The target is the RuBisCO chaperone RbcX from Thermosynechococcus vestitus.

Target sequence: MDVKHIAKQTTKTLISYLTYQAVRTVIGQLAETDPPRSLWLHQFTSQESIQDGERYLEALFREQPDLGFRILTVREHLAEMVADYLPEMLRAGIQQANLQQRCQQLERMTQVSEANVENSNLETPE

Starting nanobody, numbered sequentially along the chain: EVQLVESGGGLVQPGGSLTLSCAASGSIFSLYDMAWYRQAPGKKRELVAEIANEGWIIYMDSVKGRFTISRDNAKNSVYLQMNSLRAEDTAVYYCAATFFSFEDFITEHWGQGTLVTVSS

The predicted pose of the binder on its target:
Amino acid sequence: MDVKHIAKQTTKTLISYLTYQAVRTVIGQLAETDPPRSLWLHQFTSQESIQDGERYLEALFREQPDLGFRILTVREHLAEMVADYLPEMLRAGIQQANLQQRCQQLERMTQVSEANVENSNLETPE
Amino acid sequence: EVQLVESGGGLVQPGGSLTLSCAASGSIFSLYDMAWYRQAPGKKRELVAEIANEGWIIYMDSVKGRFTISRDNAKNSVYLQMNSLRAEDTAVYYCAATFFSFEDFITEHWGQGTLVTVSS
């Protein structure tokens, strides 16, 4: 198992997600302070693929460098805000998800076990 | 799976008003950004208004001050109040729901559309 590869791929996906969240944050801020720029950024984001956050940012920097820098600042801040919570929330989340799966499986096994006992009691008197 | 059903379209005279409604199915409606788009014949679909799950609102310039978007998360519905209607507002209006997830990034759902015609 290559744990470094798993961590690297997980981090890339998280960075793109935080980039999208940073873009939304800036659109929301601009909706209050500069509505024409908020509309522009919303339309730009609809036209560019946000799935690749780094490619999106490259395109944004070519059009509006100040918004590009602002998004970098916001996504770094978002990453700092979640960094303290993410390890514990991941551990707790996995434990809860596993509990759900174990409970569902134990209920299924109880039903199968009852069926097996009934089958073992089905003997023909011949 | 999210299904969107628009209603409230129709024929109206210039200066009139209409209220469009969009009912959504789904247990997590409050997590979606809701938007109204419109498409006139021969033109590209354009954003009219959007209300984010966080509550911020965007309007296109030509409708600002005349149209009001709102949502009711308890009823899984989004509304577009259209006042002071003009001939150029004639279009098919679409309700759209957008959800961003870690796994799929952007997922979009679209309604069938409701026709708004503004003419004498």

All the structures and binding outcomes that follow come from computation, and none has been measured.

## Position 58 in CDR2

Is I58L expected to increase the binder's affinity for the target? Yes, an increase is expected. The starting design has no reliable placement on RbcX, whereas the mutant settles with its Leu58 against the target's helical residues Ser38, Leu39 and His42. Leucine is as large as isoleucine but branches farther from the backbone, a shape that may fit this surface better. This mutant becomes the parent sequence, the one on which further changes are made.

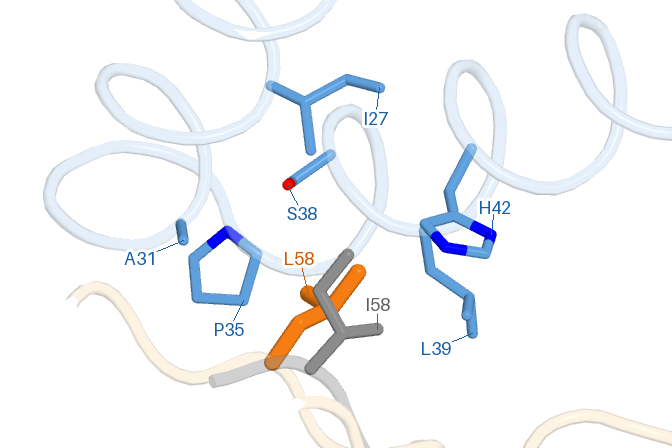
I58L, with the old side chain in gray, the new one in orange and target residues, including Ser38, Leu39 and His42, in blue. Throughout, dashed lines are the polar contacts of just the one model drawn; the discussion ignores those that don't recur across predictions.

## Position 56 in CDR2

Relative to the parent sequence, is the W56R mutant a tighter or a looser binder? Looser, by prediction. The binder's Trp56 lies against Arg24, Ile27 and Gly28 of the target, and with arginine in its place no dependable complex emerges. A glycine leaves room on a helix for a broad ring, so the change probably gives up a good fit while bringing a positive charge close to target Arg24. Trp56 stays.

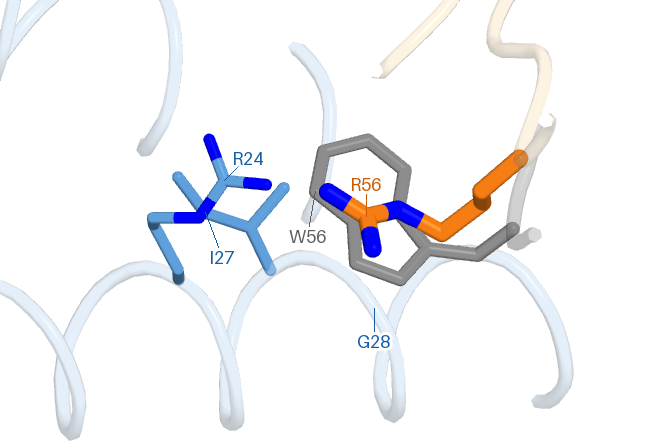
W56R beside target Arg24, Ile27 and Gly28.

## Glutamine at 58

Does L58Q damage the interface? Yes, predicted binding suffers. The binder's Leu58 rests on target Ser38, Leu39 and His42, but the glutamine mutant cannot be placed with any certainty. Since leucine outperforms both isoleucine and this polar amide, the site seems to care about shape as well as nonpolar character. We keep Leu58.

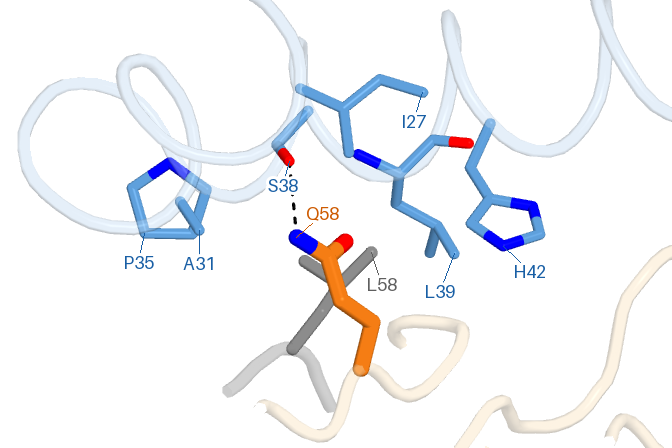
L58Q among target residues including Ser38, Leu39 and His42.

## Position 106 in CDR3

What would you expect I106V to do to the strength of binding, if anything? The prediction is that it weakens it. The binder's Ile106 touches target Tyr20 and Ile50, and with valine there is no trustworthy bound arrangement to inspect. Valine is one carbon smaller, and this parent sequence may be unable to spare even that much packing. The change is dropped.

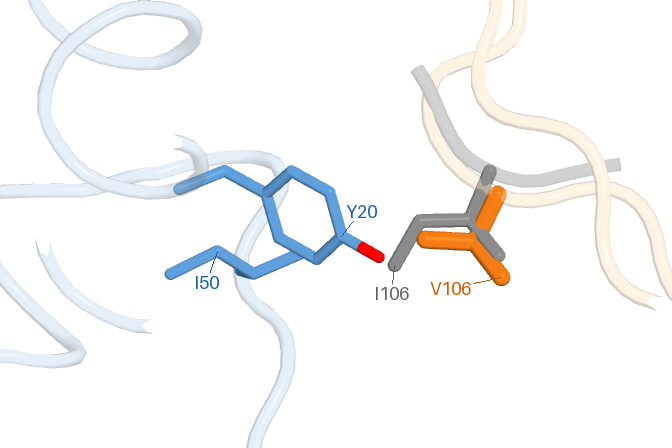
I106V next to target Tyr20 and Ile50.

## Position 98 in CDR3

Does T98E improve or worsen binding? In the model, it worsens it. The binder's Thr98 only grazes target Tyr20, yet the glutamate mutant finds no well-defined position on the target. So light a contact hardly explains the result, though a longer, charged side chain may be difficult to house at the base of CDR3. Thr98 remains.

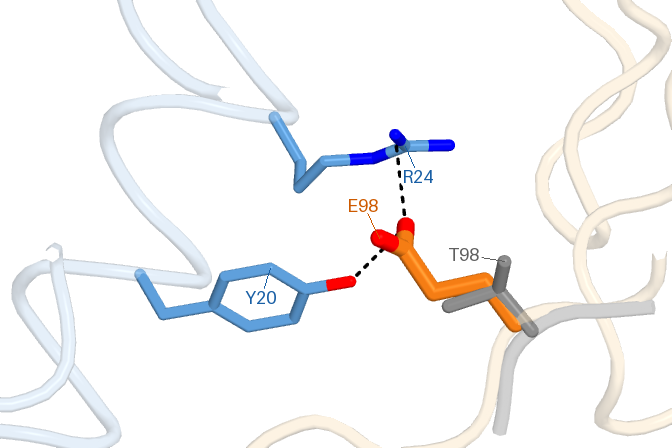
T98E with target Tyr20 and Arg24.

## Position 105 in CDR3

Any binding benefit from F105L? No benefit is predicted, and no harm. The binder's Phe105 meets target Thr13, Ser16, Tyr17 and Gln51, and leucine keeps all but Thr13.

Elsewhere, target Arg24 trades its salt bridge with binder Glu50 for one with Glu54. The binder's Phe100 moves from target Tyr17 to Arg24, which binder Trp56 no longer covers. These exchanges appear to cancel, and the parent sequence keeps Phe105.

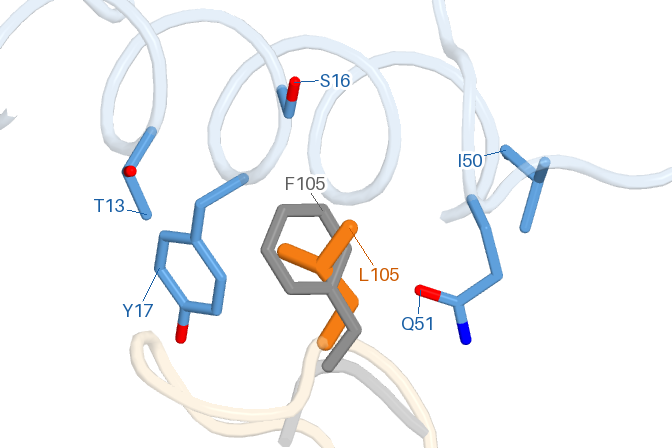
F105L with target Thr13, Ser16, Tyr17, Ile50 and Gln51.

## Position 101 in CDR3

Should we expect S101T to raise affinity? Yes, a rise is predicted. The binder's Ser101 brushes target Tyr17, while threonine makes no lasting contact with the target, so direct packing does not explain the gain.

Around it, binder Asp33 now leans on target Arg24 and binder Leu58 reaches target Ala31, while binder Phe102 leaves target Tyr17. Threonine's branched side chain restricts the backbone and may act by reshaping the loop. S101T joins I58L in the parent sequence.

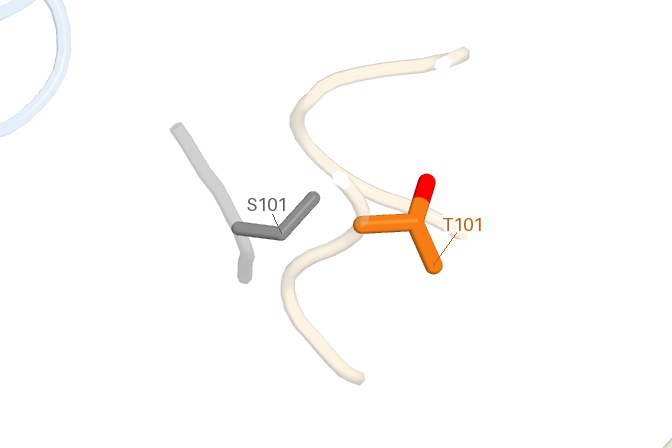
S101T, with the old binder laid onto the new pose and no target residue near enough to draw.

## Position 102 in CDR3

Does the F102L mutant bind more tightly or more loosely than the parent sequence? Neither; computed affinity is about the same. In this setting, neither phenylalanine nor leucine at binder position 102 stays in touch with the target, which probably explains the indifference. The binder's Leu58 loses its contact with target Ala31 at no evident cost. The change is not carried forward here.

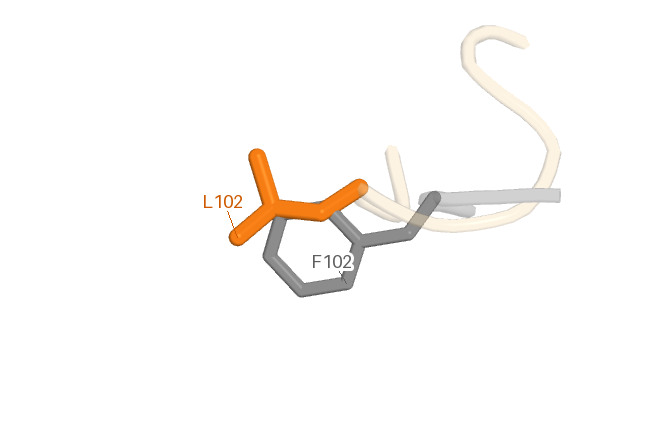
F102L, with no target residue close enough to be shown.

## Position 100 in CDR3

Can you tell whether F100A harms the interface? It does not; modelled binding benefits. The binder's Phe100 lies on target Tyr17, whereas the much smaller alanine sits against target Tyr20. The binder's Phe102 also gains a contact with target Leu14.

Removing a ring usually sacrifices buried surface, but here it may let the loop settle more closely along the target helix. F100A enters the parent sequence alongside I58L and S101T.

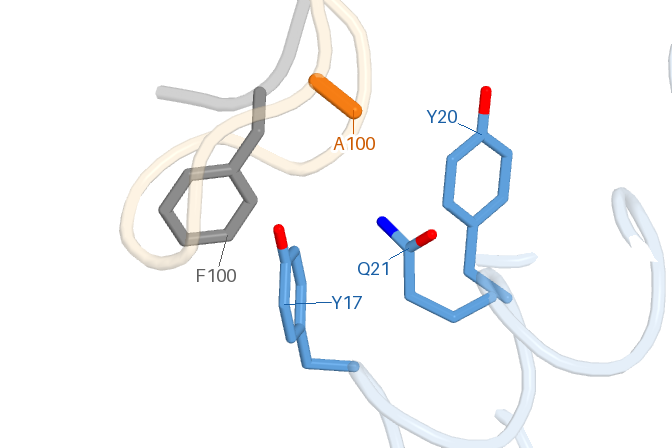
F100A beside target Tyr17, Tyr20 and Gln21.

## Leucine at 106

What should I106L do to binding strength? Probably nothing, according to the model. The binder's Ile106 contacts target Tyr20 and Ile50, while leucine contacts Ile50 and Gln51, and binder Phe105 gives up its own hold on that glutamine. A nonpolar side chain of equal size seems to redistribute the packing without adding to it. We stay with Ile106.

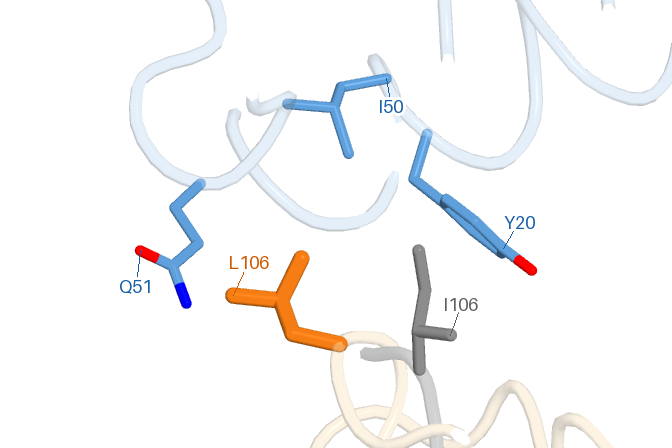
I106L near target Tyr20, Ile50 and Gln51.

## Valine at 106

On the present parent sequence, does I106V improve or worsen binding? Neither; the prediction looks neutral. Where the binder's Ile106 presses on target Tyr20 and Ile50, valine only skims those residues and Gln51. However, binder Asp104 gains a hydrogen bond to target Gln51, which may compensate.

The same change is unfavorable before S101T and F100A are in place, so its effect depends on the surrounding sequence. Ile106 is retained.

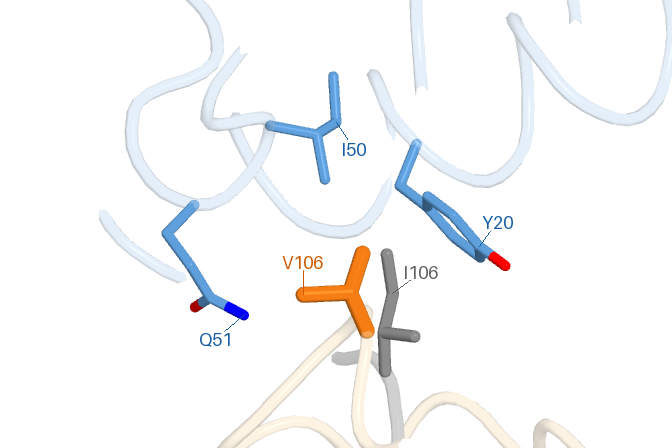
I106V with target Tyr20, Ile50 and Gln51.

## Glutamate at 98

Any benefit from T98E in this background? None; it is a predicted liability. The binder's Thr98 has a glancing contact with target Tyr20, and glutamate has an equally faint one with target Arg24, forming no salt bridge. An opposite charge nearby is apparently not enough. In both backgrounds, the carboxylate may lose water without gaining a well-placed partner. The parent sequence keeps threonine.

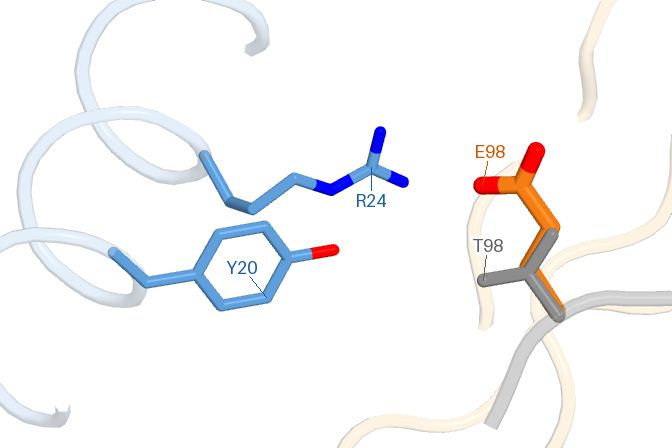
T98E shown with Tyr20 and Arg24 of the target.

## Leucine at 105

Is F105L expected to increase affinity with Ala100 and Thr101 in the binder? No; little or no change is expected. The binder's Phe105 sits against target Ser16, Tyr17 and Gln51. Leucine lets go of Ser16, keeps the others and adds target Tyr20 and Ile50. As before, a medium-sized aliphatic group seems able to stand in for the ring. With nothing gained, Phe105 stays.

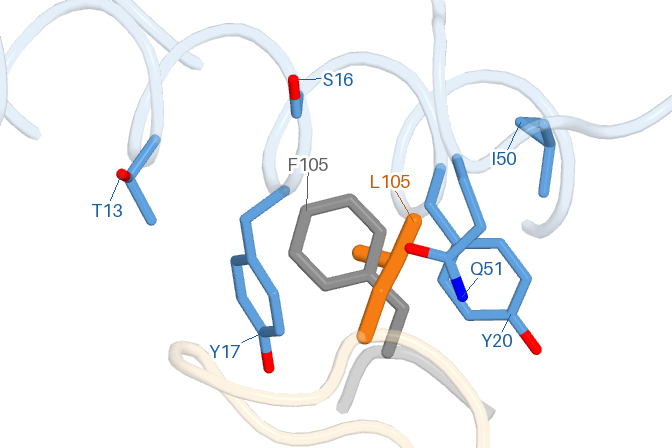
F105L among target residues including Ser16, Tyr17, Tyr20, Ile50 and Gln51.

## Position 57 in CDR2

Is the I57Y mutant tighter or looser than the parent sequence? Neither; its modelled affinity roughly matches. Isoleucine and tyrosine alike make only marginal contact with target Ala31. Although it lies between the binder's Trp56 and Leu58, this position seems to contribute little, as can happen in a strand where neighboring side chains point in opposite directions. Ile57 is kept.

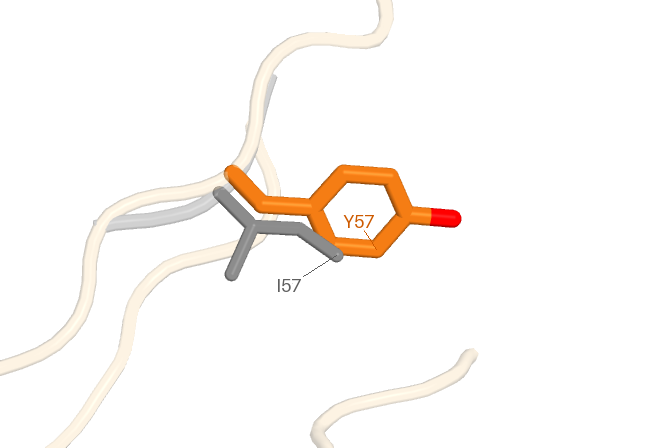
I57Y, with no target residue within drawing distance.

## Tryptophan at 105

Would you say that F105W damages the interface? Yes, binding is predicted to suffer. Tryptophan keeps the contacts that binder Phe105 makes with target Ser16, Tyr17 and Gln51, and adds both packing on Tyr20 and a hydrogen bond to the Gln51 backbone.

These local gains do not explain a loss, but there are shifts farther away. Target Arg24 loses its salt bridge to binder Glu50 and its packing with Trp56, taking instead a hydrogen bond with binder Asn53 and a salt bridge with Glu54. Binder Glu50 comes to lie on target His42. Leucine causes a partly similar exchange at no cost in an earlier background, so the bulk of tryptophan itself may be the difficulty. The change is discarded.

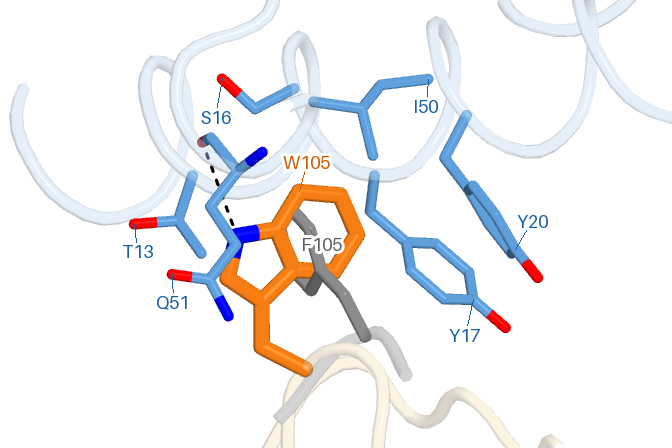
F105W with target residues including Ser16, Tyr17, Tyr20 and Gln51.

## Alanine at 105

What do you expect F105A to do to the strength of binding? It weakens it, by prediction. Of the contacts between binder Phe105 and target Ser16, Tyr17 and Gln51, alanine preserves only the last. Taken with leucine and tryptophan, this suggests a preferred range of size, in which a methyl group covers too little and a double ring is too much. Phe105 remains in the parent sequence.

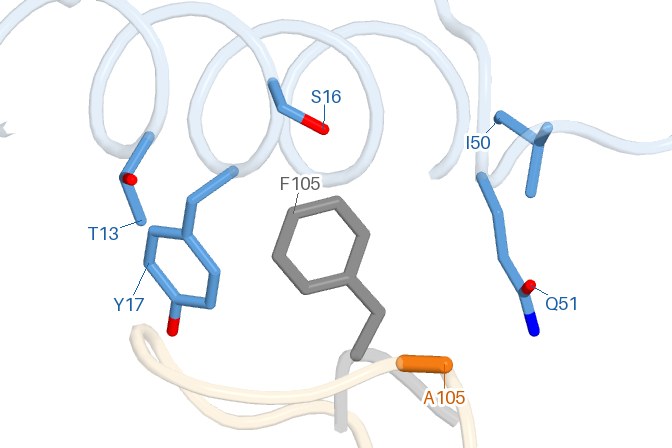
F105A with target residues including Ser16, Tyr17 and Gln51.

## Leucine at 102

Does F102L improve or worsen binding on this parent sequence? It improves it in the model. The binder's Phe102 now lies against target Thr13, Leu14 and Tyr17, and leucine touches the same residues, while binder Phe105 loses its contact with Tyr17.

The contacts alone do not account for the gain, but leucine may fit the helix more snugly than a flat ring does. That would also agree with its neutral result before F100A, when this position has no stable contact with the target. F102L is carried forward.

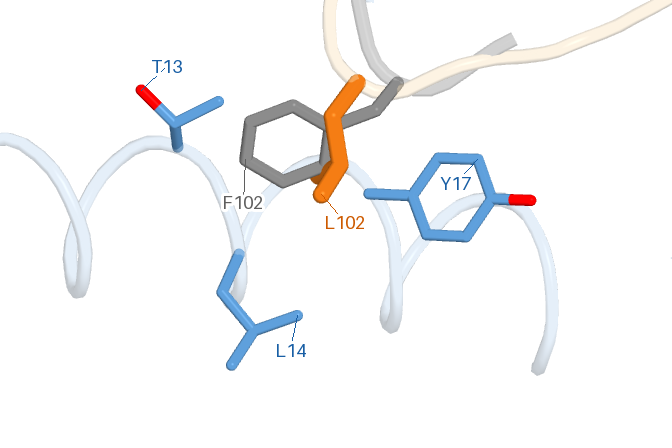
F102L beside target Thr13, Leu14 and Tyr17.

## Tyrosine at 100

Is there any binding benefit from A100Y? None; it is computed to be a liability. The binder's Ala100 touches target Tyr20 and makes a backbone hydrogen bond to target Tyr17. Tyrosine packs against both rings but lacks that bond.

Binder Ile106 gains a contact with target Ile50, yet binder Leu102 comes away from target Leu14 and Tyr17, and binder Asp33 no longer packs against target Arg24. Like phenylalanine here, tyrosine probably props the loop away from the helix. Ala100 stays.

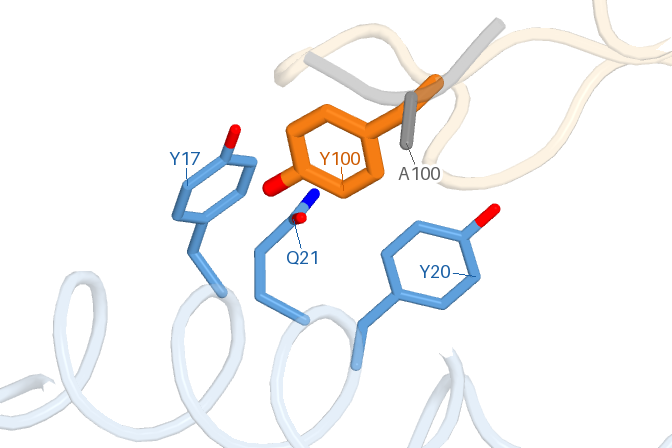
A100Y next to target Tyr17, Tyr20 and Gln21.

## What RbcX wants from a binder

The best design overall carries I58L/F100A/S101T/F102L. It is predicted to bind far better than the starting nanobody, with moderate confidence in the modelled interface.

Final sequence: EVQLVESGGGLVQPGGSLTLSCAASGSIFSLYDMAWYRQAPGKKRELVAEIANEGWILYMDSVKGRFTISRDNAKNSVYLQMNSLRAEDTAVYYCAATFATLEDFITEHWGQGTLVTVSS

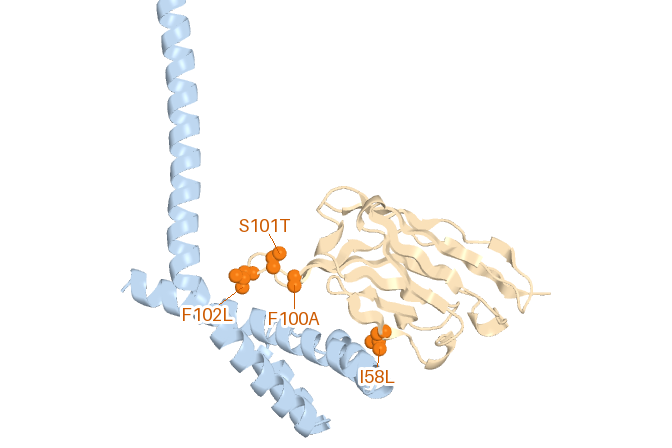
The whole final complex, with the target in pale blue, the binder in pale orange and the side chains that differ from the start as orange spheres.

In the binder's CDR2, the predictions favor tryptophan at 56, spread over target Arg24, Ile27 and Gly28, and leucine at 58, against target Ser38, Leu39 and His42. The binder's acidic Asp33 and Glu50 both form salt bridges with target Arg24, while target His42 makes a hydrogen bond with Glu50 and packs with the binder's framework Leu47. No mutant alters Asp33, Leu47 or Glu50, so their value is inferred from the modelled structure alone.

In CDR3, the predictions favor a close fit over sheer bulk. Position 100 does best as a small alanine beside target Tyr17 and Tyr20, with threonine at 101 apparently helping indirectly and leucine at 102 covering target Thr13, Leu14 and Tyr17. Position 105, which finishes against target Ser16, Ile50 and Gln51, suits phenylalanine or leucine. Position 106, against target Tyr20, suits isoleucine, with leucine an even trade and valine tolerated in only one of the backgrounds tried.

The predictions argue against arginine at binder position 56, glutamine or isoleucine at 58, glutamate at 98, phenylalanine or tyrosine at 100, and either extreme of size at 105. They also favor retesting a neutral change once its neighbors have changed, since a side chain that misses the target in one parent sequence may lie against it in another.